# Fitting a helix to the strands and loops of a DUF1840 protein

How can a helix grip a surface that mixes oily side chains, charged groups and exposed backbone? Nonpolar groups favor burial, while polar groups give up water at a cost unless they find new partners. This site on a DUF1840 domain-containing protein from Pseudomonadota presents all of these across strands, loops and helices.

Target sequence: MMIVFRSEVGPDIMMFDEVAQHMMELMAKEKAGRGVVTVEQLPEAIARLKAAVAADRALHSESQSGDDGENQAPRVGTAQRALPLIELLEISLARQKPVLWGV

Starting minibinder, 75 residues: MDYEELARIETLEELDAFAEKESKILGEEIKEILRKFGGPNSSAKDKRDAYDLIQFLLEVLANAYMRTRFKLKNR

In silico complex, binder last:
């Protein structure tokens, strides 16, 4: 099942349910099929997602030296999945519009 | 994904043709991922990572489509 994060001022961002719930948890939101990041909540949500991206990049840097490319499926990290959502949140903050899902 | 072609798209018709073409390419990529990492000799971890990668690639195509569609409709 796909979750769609929506804003009046940016494109829909689509994620599978498990990934979207992880993003909700990172943003300190209830993991639910419906929700909102209000304009007042956008700065903290953005800051929390960016912190998770930074942590994920640090983890990937430590593990790159010997873990992929030979006999293992590529791993997809939090940074790659969060960036489109961060962009939507930033556009929404600049334009003072909330971000919603489940609608 | 051909990001240079995506950047040059100017109409919804062009976008739909692009998405159809990229979906076929992605379908072949998914088959290869499953062949390499999704078979009976693959570990449970490899299978899970393969499924996770497939989900991500679908998200990338969907979001590229939706981003471009939004730009074209809001020019």
């Amino acid at each position: 099942m796909m979750i769609v994060f929506r804003s009046e001022v940016g494109p829909d961002i689509m994620m599978f349910d498990e990934v979207a719930q992880h993003m909700m948890e990172l943003m300190a939101k209830e993991k639910a099929g419906r929700g909102v990041v209000t304009v007042e909540q956008l700065p903290e949500a953005i800051a929390r997602l960016k912190a998770a991206v930074a942590a994920d990049r640090a983890l990937h840097s430590e593990s790159q030296s010997g873990d992929d490319g030979e006999n293992q499926a590529p791993r997809v990290g939090t940074a790659q999945r969060a960036l489109p959502l961060i962009e939507l949140l930033e556009i929404s903050l600049a334009r003072q519009k909330p971000v919603l899902w489940g609608v | 994904m051909d990001y240079e072609e995506l950047a040059r798209i100017e109409t919804l018709e062009e976008l739909d043709a692009f998405a159809e073409k990229e979906s076929k390419i992605l379908g072949e990529e998914i088959k290869e991922i499953l062949r390499k990492f999704g078979g009976p000799n693959s570990s449970a971890k490899d299978k899970r990572d393969a499924y996770d990668l497939i989900q991500f690639l679908l998200e990338v195509l969907a979001n590229a489509y939706m981003r471009t569609r939004f730009k074209l409709k809001n020019r």

The binder meets the target mainly through its third helix. Each trial alters the parent sequence, meaning the best design up to that point. All structures are computed, and each change in binding reflects how a structure prediction model rates that variant's interface, with nothing measured.

## The third helix along the target surface

What does Phe70→Gln do near the end of the third helix? The binder's Phe70 rests against the target loop of Val9, Gly10 and Pro11. Predicted binding is greatly reduced, and the variant cannot be placed reliably on the target. A flat ring probably covers this nonpolar patch better than a flexible, polar amide can.

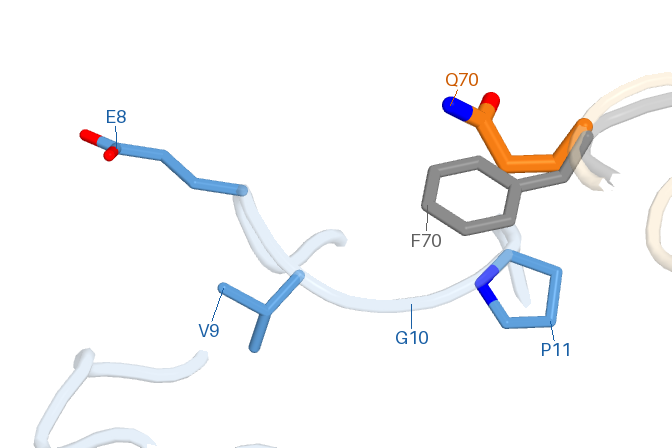
Phe70→Gln, overlaid on the parent's pose beside target Glu8, Val9, Gly10 and Pro11, with the old side chain gray, the new one orange and target residues blue. Throughout, dashed lines are the polar contacts of just the one model drawn; only those that persist from model to model count as bonds in the text.

How do Gln55→Trp and Glu59→Phe fare in the middle of the helix? Gln55 touches target Phe16. Glu59 lies against target Met15 and Phe16, hydrogen-bonds to the Phe16 backbone and forms a salt bridge with target Arg81. The variant is a far poorer predicted binder, with no dependable pose. Crowding or lost polar contacts could be responsible, and the two substitutions cannot be separated.

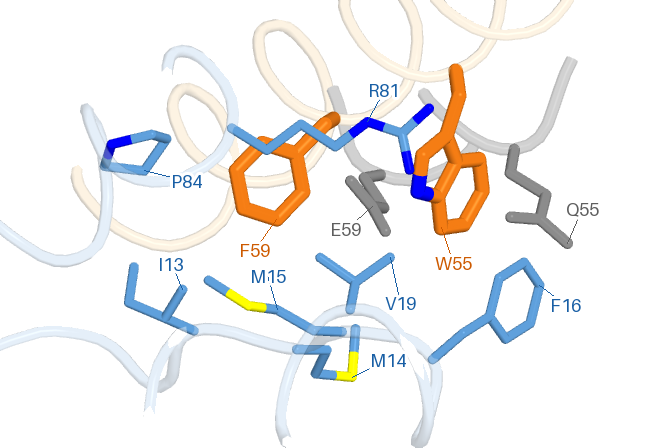
Gln55→Trp and Glu59→Phe near target Met15, Phe16 and Arg81.

What follows from Asp49→Asn, earlier in the same helix? Asp49 only grazes the target loop at Ala73, Pro74 and Arg75. Predicted binding is improved, and this variant becomes the parent sequence. Asn49 settles against Ala73 and hydrogen-bonds to its backbone, as the binder's Asp46 now does too. An amide can donate a hydrogen bond as well as accept one, which may suit this backbone better than a carboxylate.

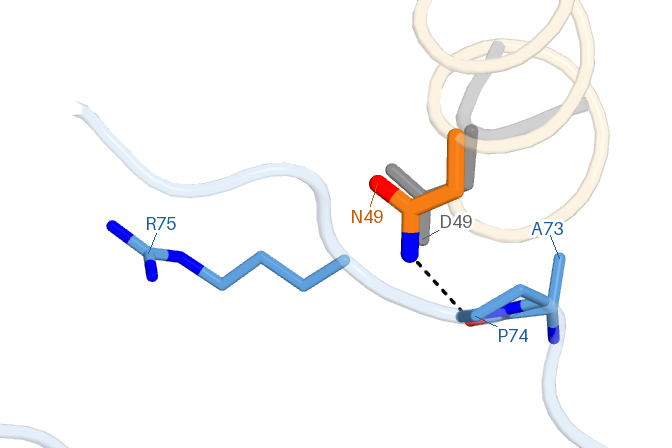
Asp49→Asn beside target Ala73, Pro74 and Arg75.

What about Ala50→Asp together with Gln55→Val? Ala50 brushes target Ala73, while Gln55 leans on target Phe16. Predicted binding is sharply reduced, and no trustworthy complex emerges. Aspartate brings charge close to the loop, and valine is short and less suited to a helix, so either might contribute.

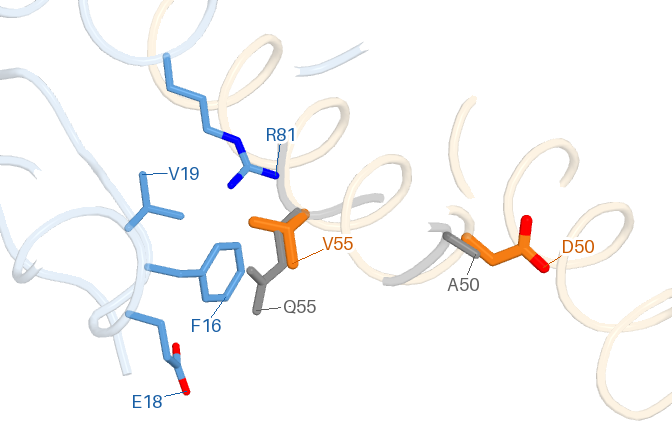
Ala50→Asp and Gln55→Val, with target Phe16, Glu18, Val19 and Arg81.

How does the interface respond to Glu59→Gln? In the starting design, Glu59 engages target Met15, Phe16 and Arg81. This variant is a poorer predicted binder, and its placement is uncertain. Glutamine keeps the shape and drops the charge, but there are no reliable contacts to show why it does worse.

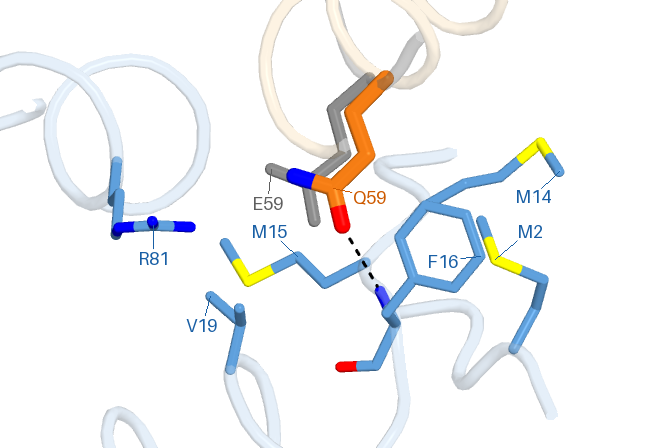
Glu59→Gln near target Met14, Met15, Phe16 and Arg81.

## Around the target's Asn71–Val76 loop

What happens with Phe37→Trp and Phe56→Tyr? Phe37, on the binder's second helix, covers target Gln72, Ala73 and Pro74, while Phe56 sits against target Val76, Gln80 and Arg81. The pair gives a better predicted binder, and both substitutions are carried forward. Each ring keeps its neighbors, and Trp37 adds a hydrogen bond to the backbone of target Asn71. The indole NH offers a plausible explanation, though neither substitution is tested alone.

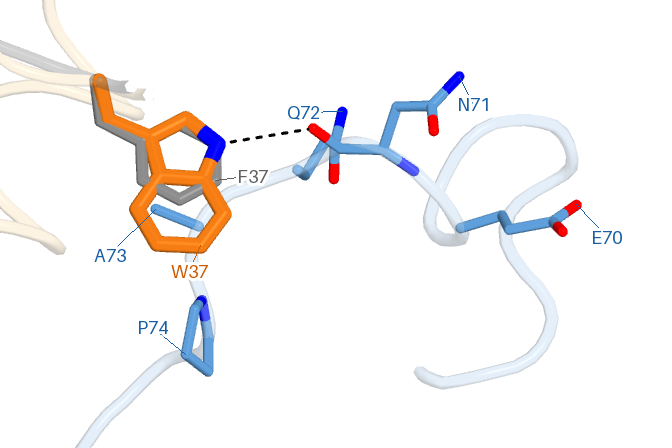
Phe37→Trp beside target Asn71, Gln72, Ala73 and Pro74.

Does Asp46→Asn matter at the start of the third helix? Asp46 touches target Ala73 and hydrogen-bonds to its backbone. Predicted binding is greatly improved, so Asn46 joins the parent sequence. It keeps those contacts and also bonds to the backbone of target Asn71. The likely advantage is that one amide can pair with both backbone NH and carbonyl groups, without burying a charge.

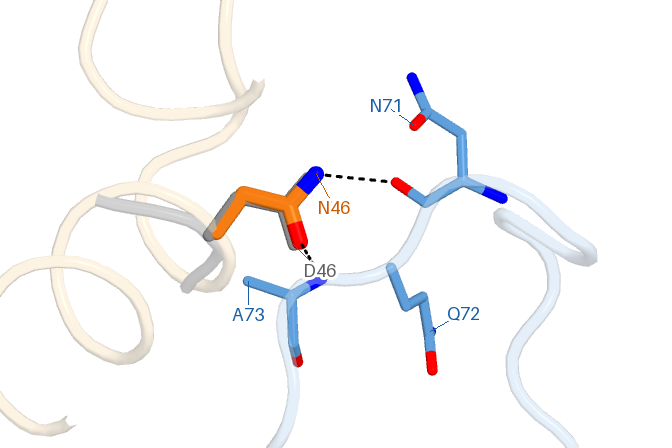
Asp46→Asn beside target Asn71, Gln72 and Ala73.

## The strand face and the charges nearby

What is the effect of Ala62→Met? The binder's small Ala62 contacts Met14 on a target strand. Predicted binding is essentially unchanged, and the parent stays. Met62 reaches target Met2 and Phe16 as well, but the cost of ordering a flexible side chain may offset the added contact.

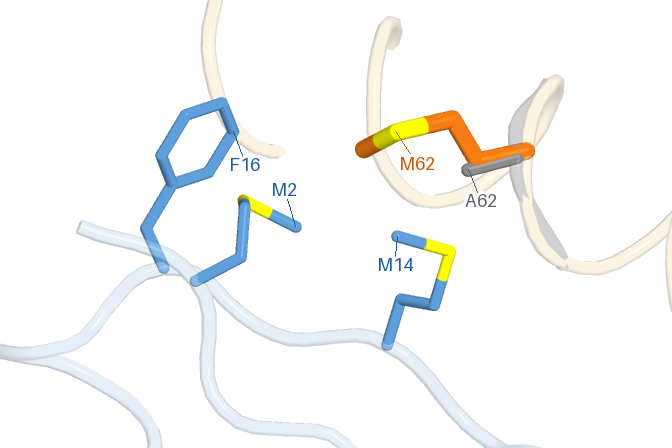
Ala62→Met against target Met2, Met14 and Phe16.

And if Leu58→Met accompanies Ala62→Met? Leu58 lies against target Phe16, and Ala62 against target Met14. Again predicted binding holds about level, so neither is adopted. Met58 keeps the Phe16 contact and Met62 spreads as before, suggesting that this face accepts several nonpolar shapes.

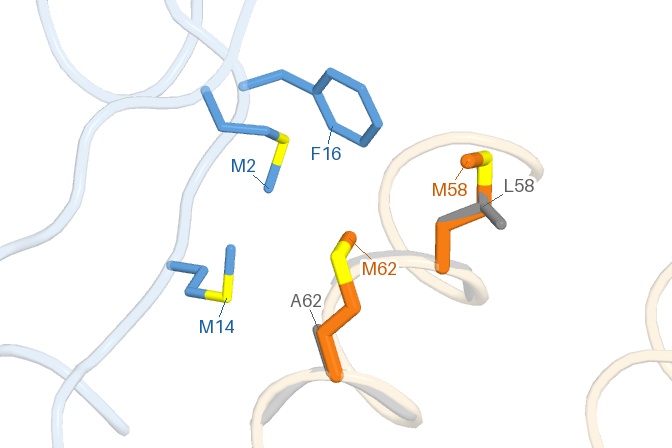
Leu58→Met and Ala62→Met with target Met2, Met14 and Phe16.

How do Arg48→Lys and Glu59→Ala work together? Arg48 forms a salt bridge with target Glu18. Glu59 still contacts target Met15 and Phe16 and bonds to the Phe16 backbone, but in this parent it no longer pairs with target Arg81. Predicted binding is about the same, and the parent is retained.

Lys48 loses the bridge and sits near the like-charged Arg81, while Ala59 just skims target Met14. Meanwhile, the binder's Asp52 gains contact with target Val76 and a salt bridge to Arg81. That may partly compensate, but either way Glu59 appears dispensable in this combination.

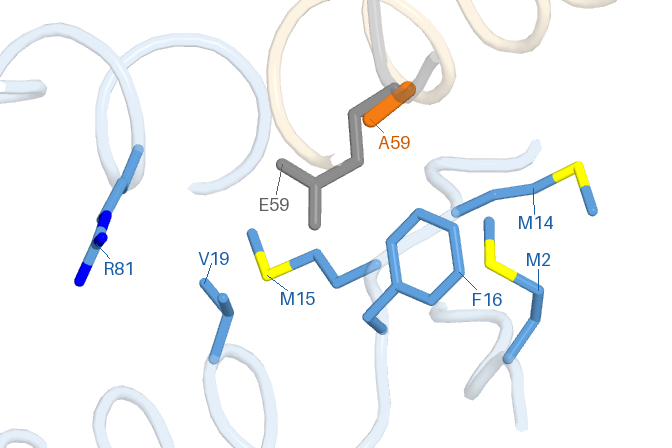
Glu59→Ala near target Met14, Met15, Phe16 and Arg81.

Does Glu28→Leu, on the second helix, influence the interface? Glu28 has no lasting contact with the target. Predicted binding is little changed, and Glu28 stays. Leu28 also remains clear of the target, which probably explains the result. The bond from the binder's Trp37 to target Asn71 disappears here at no evident cost, so that bond may not be essential.

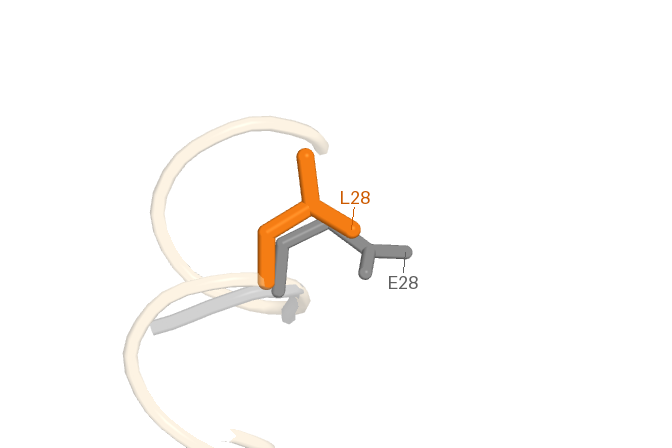
Glu28→Leu, with no target residue near enough to be drawn.

What comes of Asp52→Asn with Arg67→Lys? In this parent, Asp52 makes only glancing contact with target Val76 and Arg81, and Arg67 rests on target Pro11. The variant is neither a better nor a poorer predicted binder and is set aside. Asn52 remains marginal, while Lys67 keeps Pro11 and adds a salt bridge to target Glu87. Water competes for surface charges, which may explain why the pairing brings no net gain.

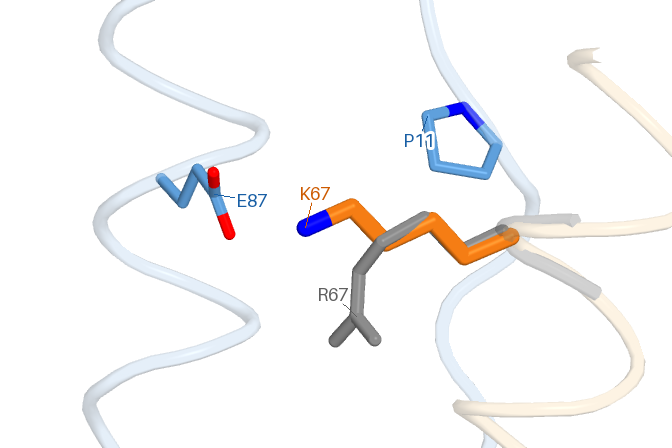
Arg67→Lys beside target Pro11 and Glu87.

## Side chains facing the loops and strand edge

What does Leu53→Met change? The binder's Leu53 nestles against target Pro74 and Val76. Predicted binding stays much the same, and leucine remains. Met53 keeps Pro74 but loses Val76, so a nonpolar side chain with a somewhat different fit seems adequate.

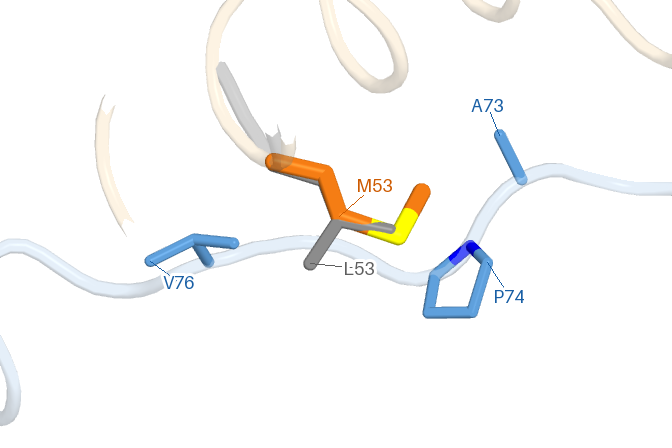
Leu53→Met beside target Ala73, Pro74 and Val76.

How does Trp37→Arg compare? Trp37 spans target Gln72 to Pro74 and bonds to the Asn71 backbone. The arginine variant is a poorer predicted binder. Arg37 lies along Asn71 to Ala73 and bonds to the Gln72 backbone instead, while both it and the binder's Asn49 lose touch with Pro74. Since a backbone bond survives, the missing aromatic cover over the proline is the likelier cause.

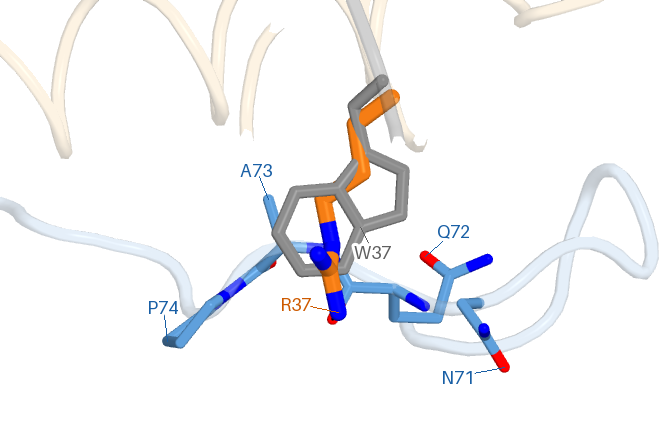
Trp37→Arg along target Asn71, Gln72, Ala73 and Pro74.

What about Phe70→Glu? Phe70 still covers target Val9, Gly10 and Pro11. Predicted binding is reduced. Glu70 finds no steady partner, and although some contacts appear elsewhere, the binder's Asn63 and Met66 lose target Ile13 and Asp12, respectively. Together with the glutamine result, this suggests that the ring helps seat this end of the helix.

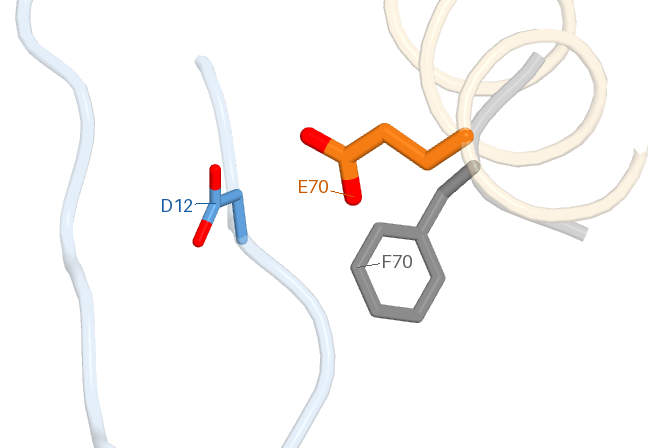
Phe70→Glu near target Asp12, with the parent overlaid on the variant's pose.

What does Glu59→Leu do at the strand edge? Glu59 touches target Met15 and Phe16 and bonds to the Phe16 backbone. The result is a much poorer predicted binder. Leu59 contacts target Met14, Met15 and Phe16 without that bond, and the binder's Asp52 again engages target Val76 and Arg81. However, binder Leu58, Asn63 and Met66 lose their contacts with target Phe16, Ile13 and Met14, respectively. Because alanine is tolerated alongside Lys48, the lost bond alone is an unlikely explanation. A bulkier nonpolar group may shield the backbone from water or nudge the helix out of place.

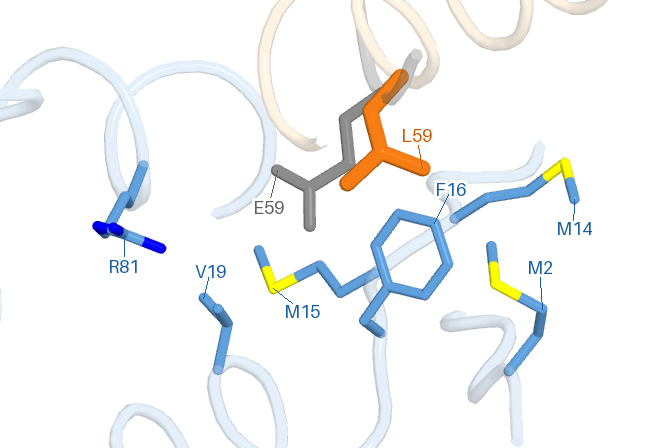
Glu59→Leu against target Met14, Met15 and Phe16.

How does Leu53→Glu fare? Leu53 fills the space beside target Pro74 and Val76. Predicted binding is reduced. Glu53 keeps only Val76, and the binder's Asn46 gains contact with target Gln72. Binder Trp37 loses Pro74 and its bond to target Asn71, and Met66 loses target Met14. A charge probably suits this nonpolar patch poorly, whereas methionine preserves its character.

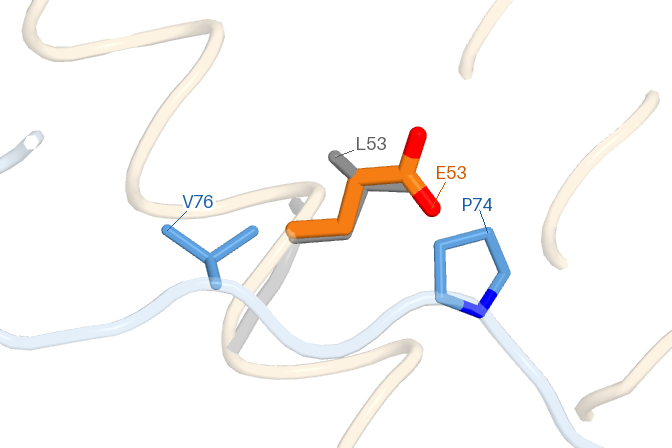
Leu53→Glu beside target Pro74 and Val76.

## What this target asks of a binder

The best design carries Phe37→Trp, Asp46→Asn, Asp49→Asn and Phe56→Tyr. It is a far better predicted binder than the starting design, and its interface is modelled with confidence.

Final sequence: MDYEELARIETLEELDAFAEKESKILGEEIKEILRKWGGPNSSAKNKRNAYDLIQYLLEVLANAYMRTRFKLKNR

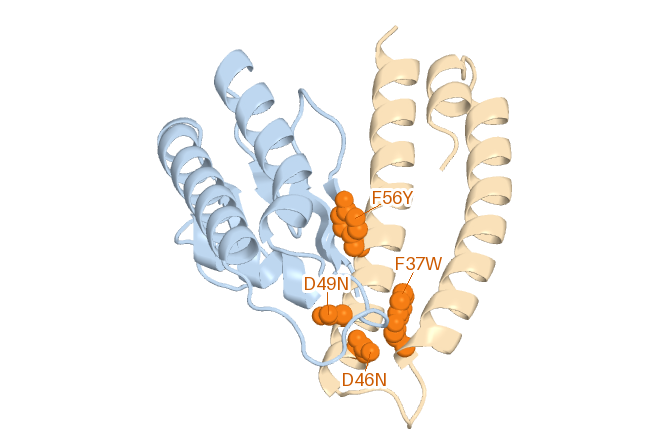
The final complex, with the target pale blue, the binder pale orange and side chains that differ from the start as orange spheres.

The predictions favor neutral amides at binder positions 46 and 49, where they hydrogen-bond to the backbone of the target's Asn71–Ala73 stretch. Around target Pro74 and Val76, they favor an aromatic ring at binder position 37 and leucine or methionine at 53. Tyr56 extends that surface toward target Gln80 and Arg81, although its own contribution is not isolated. At the other end, Phe70 is preferred over the target's Val9–Pro11 loop.

Along the strand, the binder's Glu59 and Asn63 bond to the target backbone, with nonpolar residues at 58 and 62 beside them. Glutamate is the best-supported choice at 59, with alanine tolerated in one combination. The predictions argue against leucine or glutamine there, arginine at 37, glutamate at 53, and glutamine or glutamate at 70. Both paired changes involving Gln55 also fare poorly, while extra methionine contact on the strand face brings no predicted benefit.